Q: What surface of the target does this nanobody cover?

A: A helical face of a HEPN domain-containing protein from Spirosomataceae, where a nonpolar patch lies among glutamates. Every structure and binding effect here is computed, with no binder made or tested.

Q: The target sequence is: MEDQSENYKEEEIAYRVVRAAETLREAKALIAIEGWNGSANRLYYAAYYMVVALMIREGIKISSHDGAKHMLGLHFVETGRLDVRYSKIYGHLFNARQSGDYGTFIQYTPERILPLLEETEEFIAAIEQLLTN

The starting nanobody is: QVQLVESGGGSAQPGGSLRLSCAVSGSISGLFNVGWFRQAPGKQRELVARISAQFDTTNYADSVKGRFTISRDNGWNTVYLQSNSLKPEDSAVYYCNVYVLIGPGGGSYDYWGQGTQVTVSS

In silico complex, binder last:
């Protein structure tokens, strides 16, 4: 009984981690062809999939992008399990996704995207370390 | 199945360098990370560095940032720890670890090497 439930949970976590890795590769491919706006979107979603994986592991329900951001702060940052720096990184990514998703005509530049890529990789590594426990 | 053999340990002077190697025999399937841990006498084993197979991202203990570098070959047959600017407090037995987050049949587990001694003295 418990083994079956844990197997399905672990499969859902693994799926999200695989999606995160695929999405980060997509972001890097877009950066390589100077697709700055598209890469911002992919960077957010790579981080988002890792947050979803973490929430599944912890049994925390989320139903929206705003909910994901809120629960990351409440359950991980406020409890000291995740440094506040990572909440700030996720906020940057969240804002970048909103600009792209809502039809805002913002032109991203390499000056903005390349630091965001580095922040995204640091964020993903931090979440993966929490999943490794 | 998977066996890990560390090498490259030994004695070094303060400020010196050592390159540790972890030879991986067998195949690692699934989502995994490879890391270096260390344990000094009377202390708990602590993470030194980790590299993700999925993301190629790295994590380092604060005590080694900027001095140690973890890397791997393309096939994950060998994982390295380049240990520069060595200090006496780096003296410990260093262990290679493979952590499988999700294996082929589900579940998480890890593999450990037997360790290699690093001794830094003046």
């Amino acid at each position: 009984m418990e083994d079956q439930s844990e197997n399905y949970k672990e499969e859902e976590i693994a799926y999200r981690v695989v999606r995160a890795a695929e999405t980060l590769r997509e972001a890097k491919a877009l950066i390589a062809i100077e697709g700055w706006n598209g890469s911002a979107n992919r960077l957010y979603y790579a981080a988002y999939y890792m947050v979803v994986a973490l929430m599944i592991r912890e049994g925390i329900k989320i139903s929206s992008h705003d909910g994901a951001k809120h629960m990351l702060g409440l359950h991980f940052v406020e409890t000291g399990r995740l440094d506040v720096r990572y909440s700030k990184i996720y906020g940057h990514l969240f804002n970048a996704r909103q600009s792209g998703d809502y039809g805002t005509f913002i032109q991203y530049t390499p000056e903005r995207i390349l630091p965001l890529l580095e922040e995204t990789e640091e964020f993903i590594a931090a979440i993966e370390q929490l999943l490794t426990n | 199945q998977v066996q890990l053999v560390e090498s490259g340990g030994g004695s070094a002077q303060p400020g010196g360098s050592l390159r540790l190697s972890c030879a991986v025999s067998g195949s690692i399937s699934g989502l995994f990370n490879v890391g270096w841990f260390r344990q000094a006498p009377g202390k708990q084993r602590e993470l030194v560095a980790r590299i993700s197979a999925q993301f190629d991202t790295t994590n380092y203990a604060d005590s080694v940032k900027g001095r140690f570098t973890i890397s791997r070959d393309n096939g994950w047959n060998t994982v390295y720890l380049q240990s520069n600017s060595l200090k006496p407090e780096d003296s410990a037995v260093y262990y290679c670890n493979v952590y499988v987050l999700i294996g082929p049949g589900g579940g998480s587990y890890d593999y450990w090497g037997q360790g290699t001694q690093v001794t830094v003295s003046s």

Numbering is sequential along each chain, and I will name each substituted nanobody residue with the target residues it touches. The starting design is the current lead.

The first trial changes Gln54 to Leu in CDR2 and Ile102 to Arg in CDR3. Gln54 hydrogen-bonds to Glu128, and Ile102 rests against Glu10 and Ala14. If built, would this variant beat the current lead?

A: Probably not; it is predicted to fall short. Leu54 meets the target's Val17 and Ala21, and Arg102 its Glu11 and Ala14. Nanobody residues 33, 54 and 107 lose hydrogen bonds, which may outweigh the new packing.

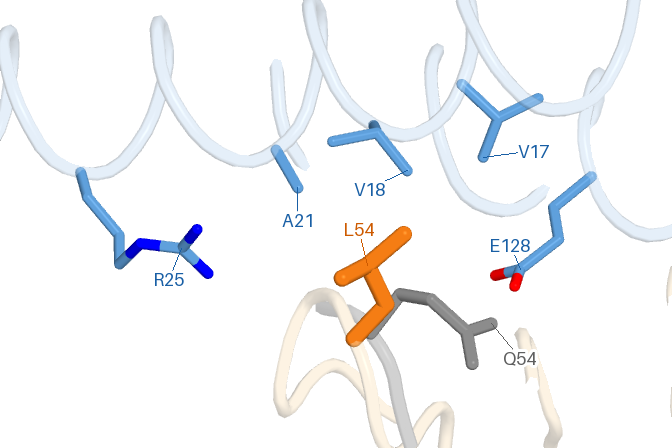
Gln54 to Leu near Val17, Ala21 and Glu128, with the old side chain gray, the new one orange and target residues blue. Only one of the repeated predictions is pictured each time, with dashes for its possible hydrogen bonds; some don't hold up in repeat predictions, and the text doesn't count them.

Q: Next come Ser52 to Arg, Phe55 to Tyr and Tyr99 to Leu. Ser52 hydrogen-bonds to Glu128, and Tyr99 to the backbone of Thr132. Phe55 nestles among Val17, Ala20, Ala21, Met50, Ile124 and Glu128. True or false: the variant binds less tightly.

A: True, and by a wide predicted margin. No reliable binding position emerges. A hydroxyl may suit the largely nonpolar pocket poorly, but the other substitutions could equally be responsible.

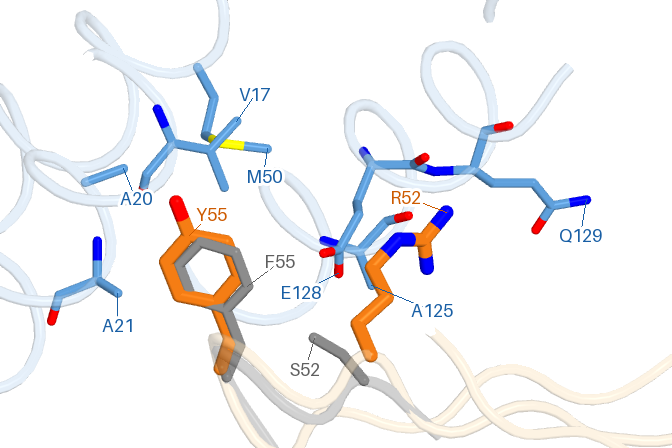
Phe55 to Tyr and Ser52 to Arg, laid onto the earlier pose, near Val17, Met50 and Glu128.

Q: Take Gln54 to Leu, replacing that Glu128 partner, with Asp110 to Asn at a CDR3 position lacking steady contact. Is that positive, negative or null for affinity?

A: Negative, by prediction. Leu54 again lies against the target's Val17 and Ala21, while Asn110 grazes its Thr132. The nanobody's Asn33 switches from Thr132 to Glu128, and its Arg50 gains a salt bridge there, but Leu31 and Ile102 lose some packing. The exchange seems unprofitable.

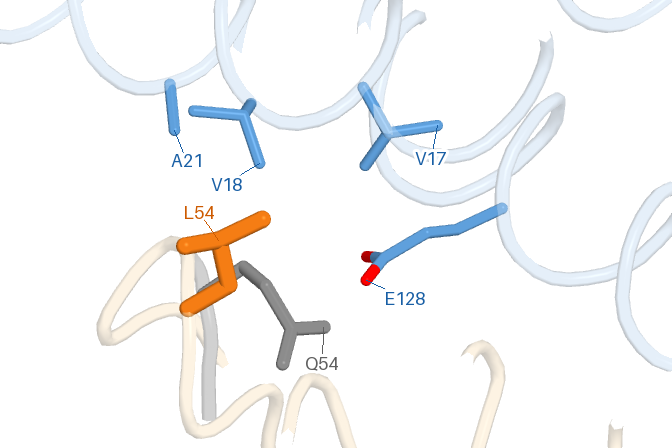
Gln54 to Leu near Val17, Ala21 and Glu128.

Q: Now Phe55 to Tyr in the pocket, Asn59 to Asp and Gly105 to Asp. Asn59 hydrogen-bonds to Gln129, and Gly105 skims Asn7. Upgrade or downgrade?

A: A large predicted downgrade, with the placement uncertain. Extra negative charge could be unwelcome on this acidic face, though Tyr55 is also a suspect.

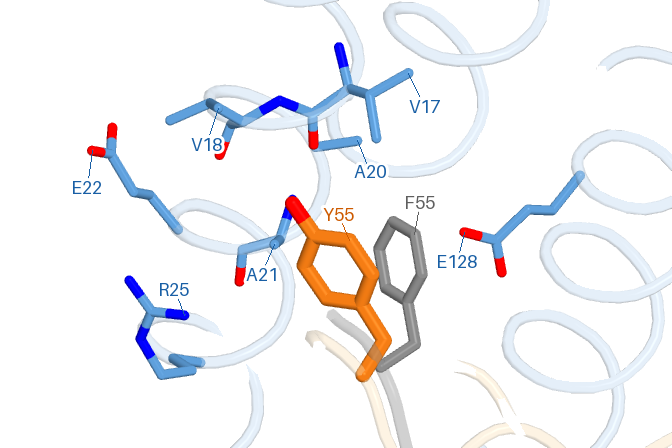
Phe55 to Tyr, laid onto the earlier pose, near Val17, Ala20 and Ala21.

Q: In CDR3, consider Gly107 to Leu and Tyr109 to Arg. The Gly107 backbone hydrogen-bonds to Glu10, while Tyr109 has no regular partner. Is this a worse binder?

A: Yes, it is expected to bind much worse. The complex is too uncertain for contacts to explain why.

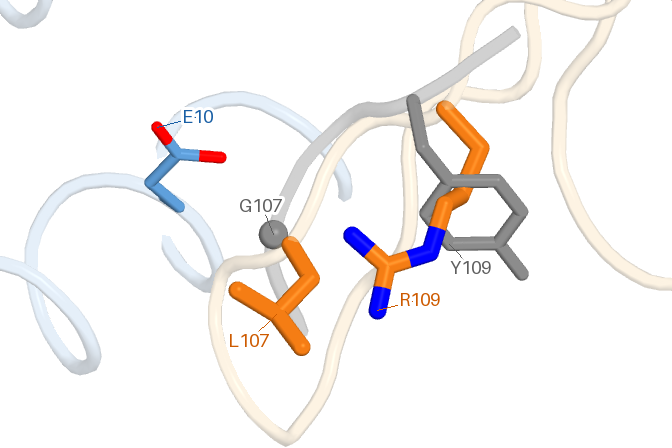
Gly107 to Leu and Tyr109 to Arg, with the target's Glu10.

Q: Suppose we combine Leu31 to Trp, Phe55 to Tyr and Ser108 to Thr. Leu31, in CDR1, covers Ala14, Val17 and Val18; Phe55 fills its pocket; Ser108 brushes Glu10. Would that beat the current lead?

A: Probably not; the prediction falls far short and gives no dependable arrangement. Enlarging both nonpolar side chains may crowd the target helix.

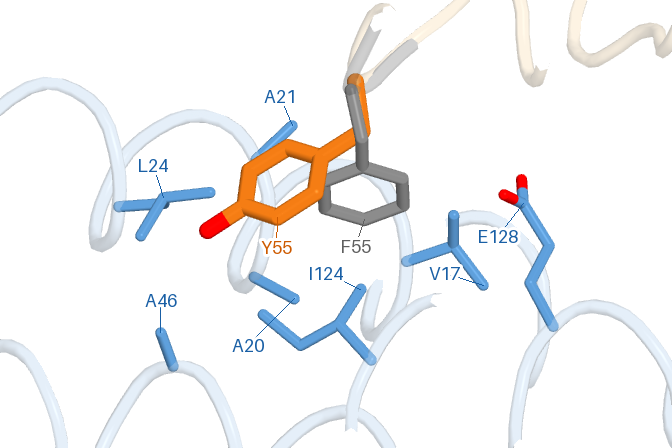
Phe55 to Tyr, laid onto the earlier pose, near Val17, Leu24 and Ile124.

Q: Next are Thr58 to Asn, Gly105 to Arg and Ser108 to Ile. The old residues lightly touch Ala125, Asn7 and Glu10, respectively. True or false: binding weakens.

A: True, as modelled. The nanobody's position becomes doubtful, so the cause is unclear, but even peripheral residues may not be free to change.

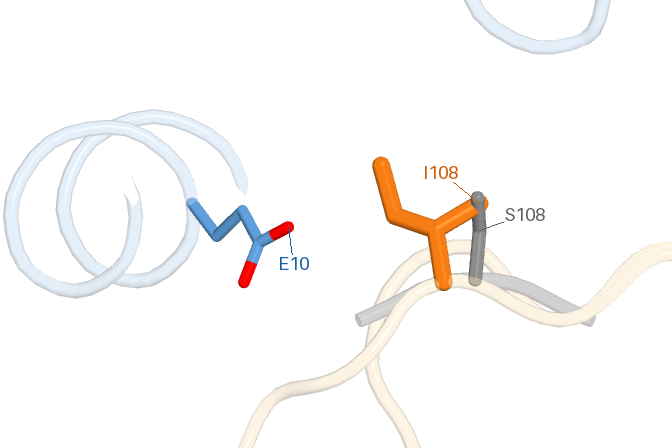
Ser108 to Ile beside the target's Glu10.

Q: Within CDR2, take Phe55 to Tyr, Thr57 to Asn and Thr58 to Asn. Phe55 occupies the pocket, Thr57 leans on Glu121, and Thr58 grazes Ala125. How does that rate for affinity?

A: Strongly negative, most likely, with no trustworthy complex predicted. Every Tyr55 variant so far fares badly, which suggests the hydroxyl is a poor fit, though it never appears alone.

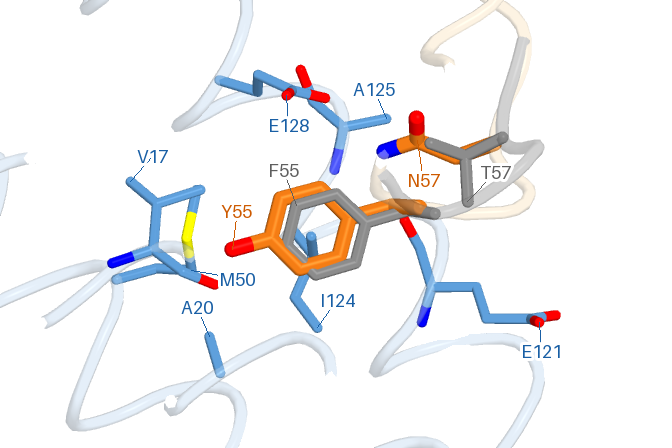
Phe55 to Tyr and Thr57 to Asn, laid onto the earlier pose, near Met50, Glu121 and Ile124.

Q: What about Leu31 to Ile, Tyr99 to Gln and Gly107 to Lys? Leu31 covers the patch around Val17, Tyr99 both presses on and hydrogen-bonds to Thr132, and Gly107 bonds to Glu10. Upgrade or downgrade?

A: A steep computed downgrade, without a settled binding position. Disturbing several separate contact points may be too much at once.

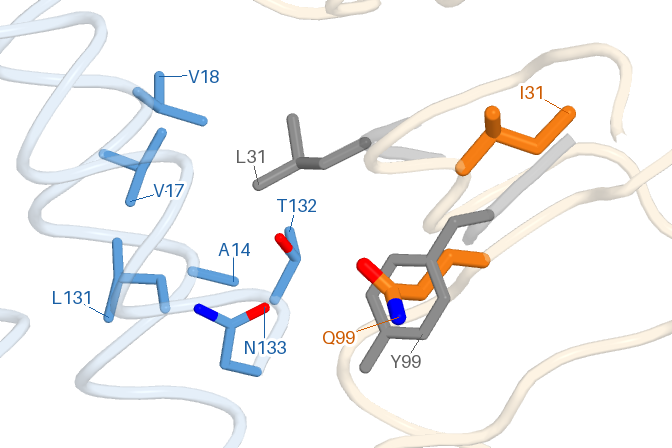
Tyr99 to Gln and Leu31 to Ile near Ala14, Val17 and Thr132.

Q: Now Gln54 to His, Tyr99 to Leu and Gly107 to Lys, replacing the hydrogen-bond partners of Glu128, Thr132 and Glu10, respectively. Does it bind worse?

A: Yes, much worse in the prediction, and its placement is unresolved. Each variant that replaces Tyr99 has dropped sharply, so the ring may matter, although other substitutions always accompany its loss.

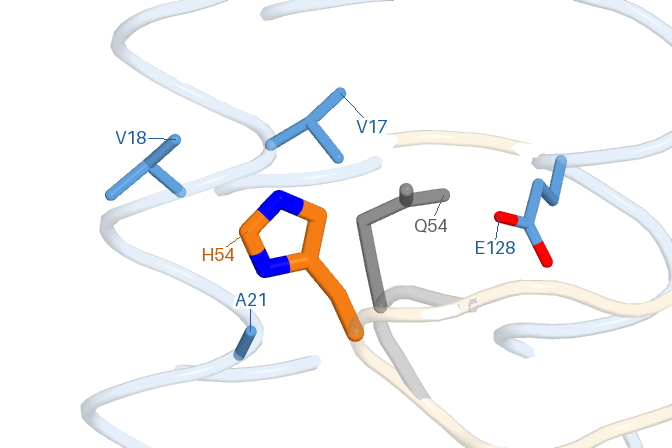
Gln54 to His near Val17, Ala21 and Glu128.

Q: Pair Ile28 to Thr, in CDR1, with Gln54 to Leu. Ile28 has no consistent target contact, and Gln54 bonds to Glu128. Would this outdo the current lead?

A: Probably not; it is predicted to trail far behind, with no clear docking position. The other Leu54 variants drop less, hinting that Ile28 supports its loop's shape.

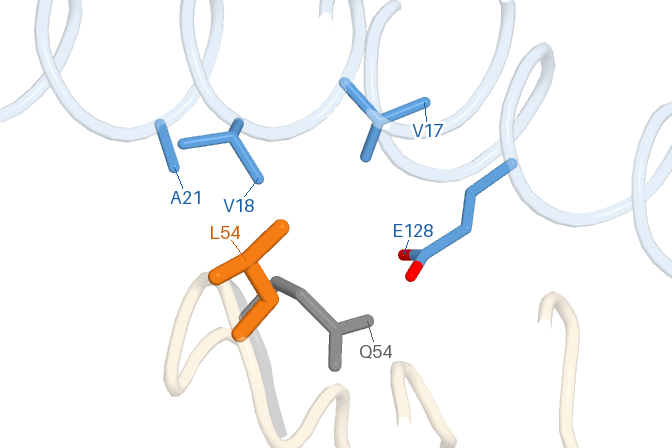
Gln54 to Leu near Val17, Val18 and Glu128.

Q: Next come Asn33 to Leu in CDR1, Ile102 to Arg and Gly107 to Leu. Asn33 hydrogen-bonds to Thr132, Ile102 touches Glu10 and Ala14, and Gly107 bonds to Glu10. True or false: this binds less tightly.

A: False; it is predicted to bind more tightly, and becomes the current lead with all three substitutions. Leu33 lies against the target's Glu128, Arg102 forms a salt bridge with Glu11, and Leu107 skims Glu6, Asn7 and Glu10.

The nanobody's Phe32 now meets Val17 and Glu128, and its Phe55 reaches Leu24. Its Leu31 leaves Ala14 and Val17, and its Gln54 loses the Glu128 bond. Charge pairing and rearranged packing plausibly help, but Arg102 and Leu107 each appeared in weaker variants, so no single substitution earns the credit.

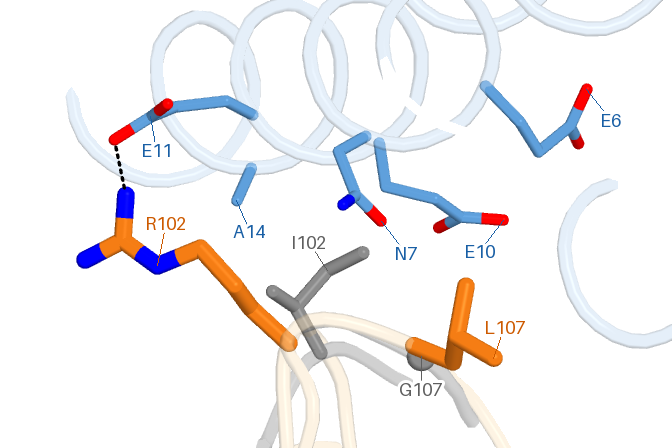
Ile102 to Arg and Gly107 to Leu near Glu6, Glu10, Glu11 and Ala14.

Q: On this lead, take Gln54 to Leu and Asp110 to Asn. Gln54 now rests on Val17, and Asp110 still lacks a steady partner. Positive, negative or null?

A: Strongly positive, by prediction, and both substitutions join the current lead. Leu54 only brushes the target's Val17, Val18, Ala21 and Arg25, and Asn110 its Thr132. Elsewhere, the nanobody's Leu33 gains packing with Thr132 and its Leu107 with Glu10, while its Gly105 backbone bonds to Asn7. Arg102 loses packing against Glu11 but keeps the salt bridge.

The same pair hurt the starting design. Here Gln54 has no hydrogen bond left to lose, which may let the benefit of a less polar side chain or one less negative charge show.

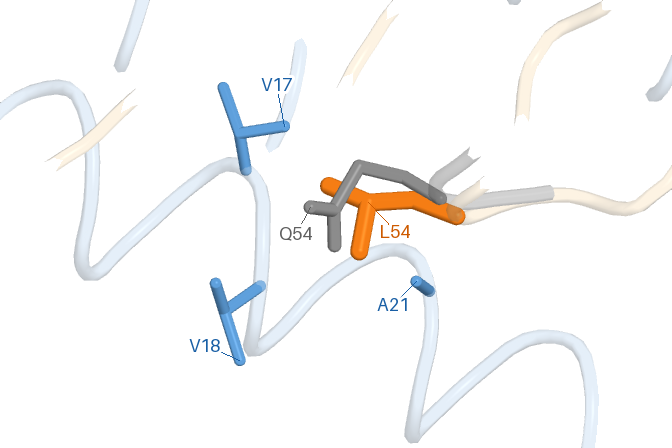
Gln54 to Leu beside Val17, Val18 and Ala21.

Q: In CDR1, consider Phe32 to Asn and Val34 to Ile. Phe32 sits against Val17 and Glu128, while Val34 makes no lasting contact. Upgrade or downgrade?

A: A large predicted downgrade. Asn32 hydrogen-bonds to the target's Glu128, Ile34 remains uninvolved, and the nanobody's Gly105 loses its bond to Asn7. A small polar group probably cannot replace the ring's packing.

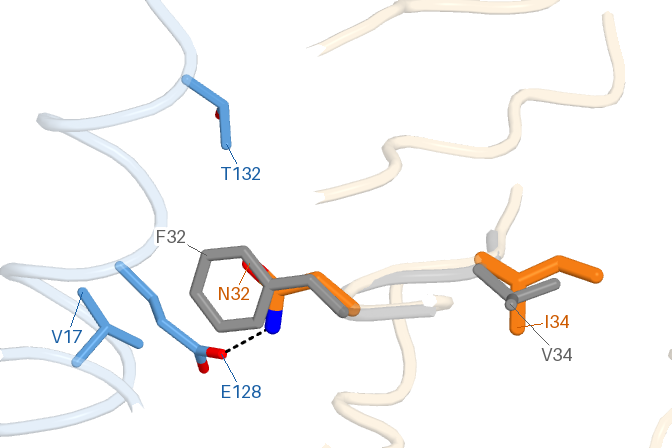
Phe32 to Asn and Val34 to Ile near Val17, Glu128 and Thr132.

Q: Now Phe32 to Trp, Ser52 to Gly and Gly106 to Ala. Phe32 spans Val17 and Glu128, Ser52 bonds to Glu128, and Gly106 skims Asn7 and Glu10. Is this a worse binder?

A: Yes, far worse as computed. Trp32 keeps those partners, reaches the target's Leu131 and Thr132, and hydrogen-bonds to Glu128. Gly52 merely grazes Glu128, and Ala106 Glu11. The nanobody's Thr57 and Asn59 gain hydrogen bonds, but Phe55 and Thr57 lose some packing and Gly105 its bond. The bigger ring or missing serine may unsettle CDR2.

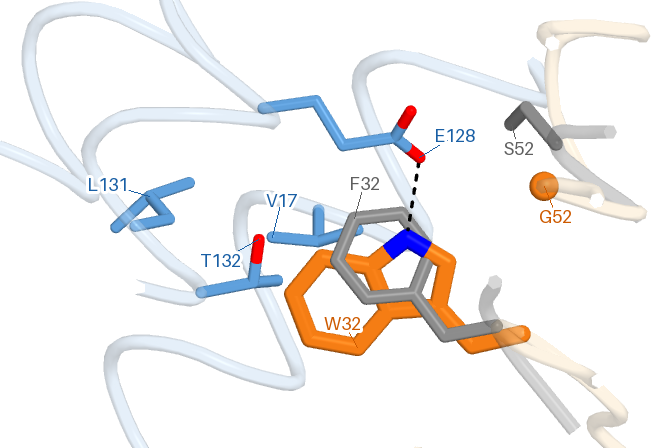
Phe32 to Trp and Ser52 to Gly near Val17, Glu128, Leu131 and Thr132.

Q: Take Phe32 to Asp and Leu33 to Pro. Both old residues press on Glu128, with Phe32 also touching Val17 and Leu33 touching Thr132. Would this beat the current lead?

A: Probably not; predicted binding is far weaker and the placement unreliable. Aspartate could repel the target's Glu128, and proline could distort CDR1.

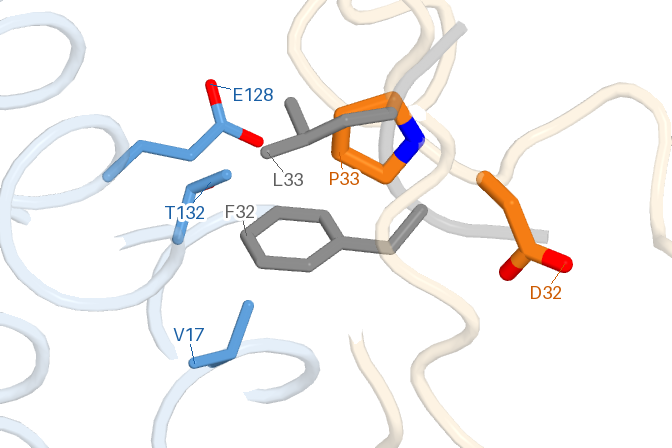
Phe32 to Asp and Leu33 to Pro near Val17, Glu128 and Thr132.

Q: Consider Ser52 to Thr, Phe55 to Ile and Gly106 to Ala. Ser52 bonds to Glu128, Phe55 fills the pocket including Leu24, and Gly106 lies near Asn7 and Glu10. True or false: binding weakens.

A: True, in the prediction, and the nanobody docks differently. Thr52 hydrogen-bonds to the target's Glu34, Ile55 meets its Ile33 and Glu34, and the Ala106 backbone bonds to its Lys28. Losing the aromatic ring may loosen the hold on the original site.

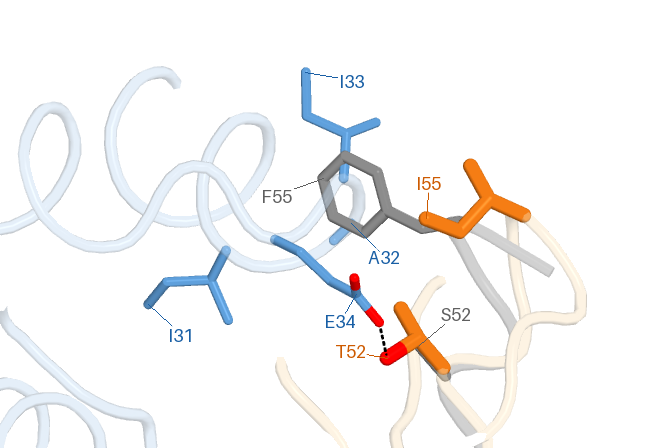
Phe55 to Ile and Ser52 to Thr near the target's Ile33 and Glu34, with the old binder laid onto the new pose.

Q: Which design is best overall?

A: The one carrying Asn33 to Leu, Gln54 to Leu, Ile102 to Arg, Gly107 to Leu and Asp110 to Asn. It is predicted to bind far better than the start, with a confidently modelled interface.

Its sequence is: QVQLVESGGGSAQPGGSLRLSCAVSGSISGLFLVGWFRQAPGKQRELVARISALFDTTNYADSVKGRFTISRDNGWNTVYLQSNSLKPEDSAVYYCNVYVLRGPGGLSYNYWGQGTQVTVSS

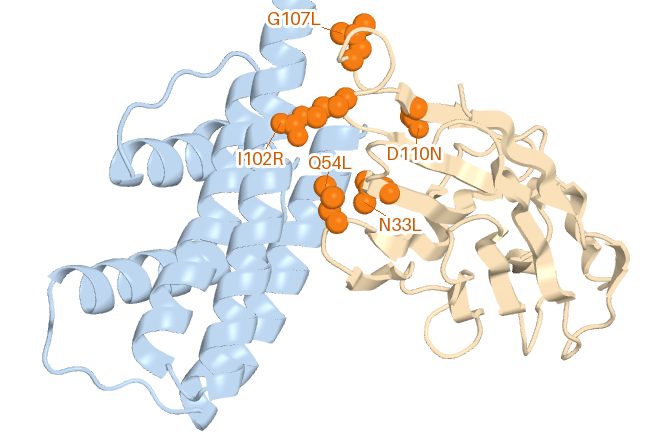
The final complex, with the target pale blue, the binder pale orange and side chains that differ from the start as orange spheres.

Q: What does this target want from a binder?

A: The predictions favor a nonpolar core: nanobody Phe55 in the pocket lined by the target's Ala20, Ala21, Leu24, Met50 and Ile124, with Phe32 and Leu101 covering its Val17. Nanobody Leu33 and Tyr99 pack against the target's Thr132.

Around that core, they favor polar partners: nanobody Ser52 for Glu128, Arg50 for Thr132, Arg102 for Glu11, the Gly105 backbone for Asn7, and Ser108 for Glu10, where Leu107 also packs. Leu54 with Asn110 helps only after the substitutions at 33, 102 and 107.

They disfavor variants that replace nanobody Phe32, Ser52, Phe55 or Tyr99, or add acidic side chains at the interface. Those substitutions all come in combinations, so the individual blame remains an inference.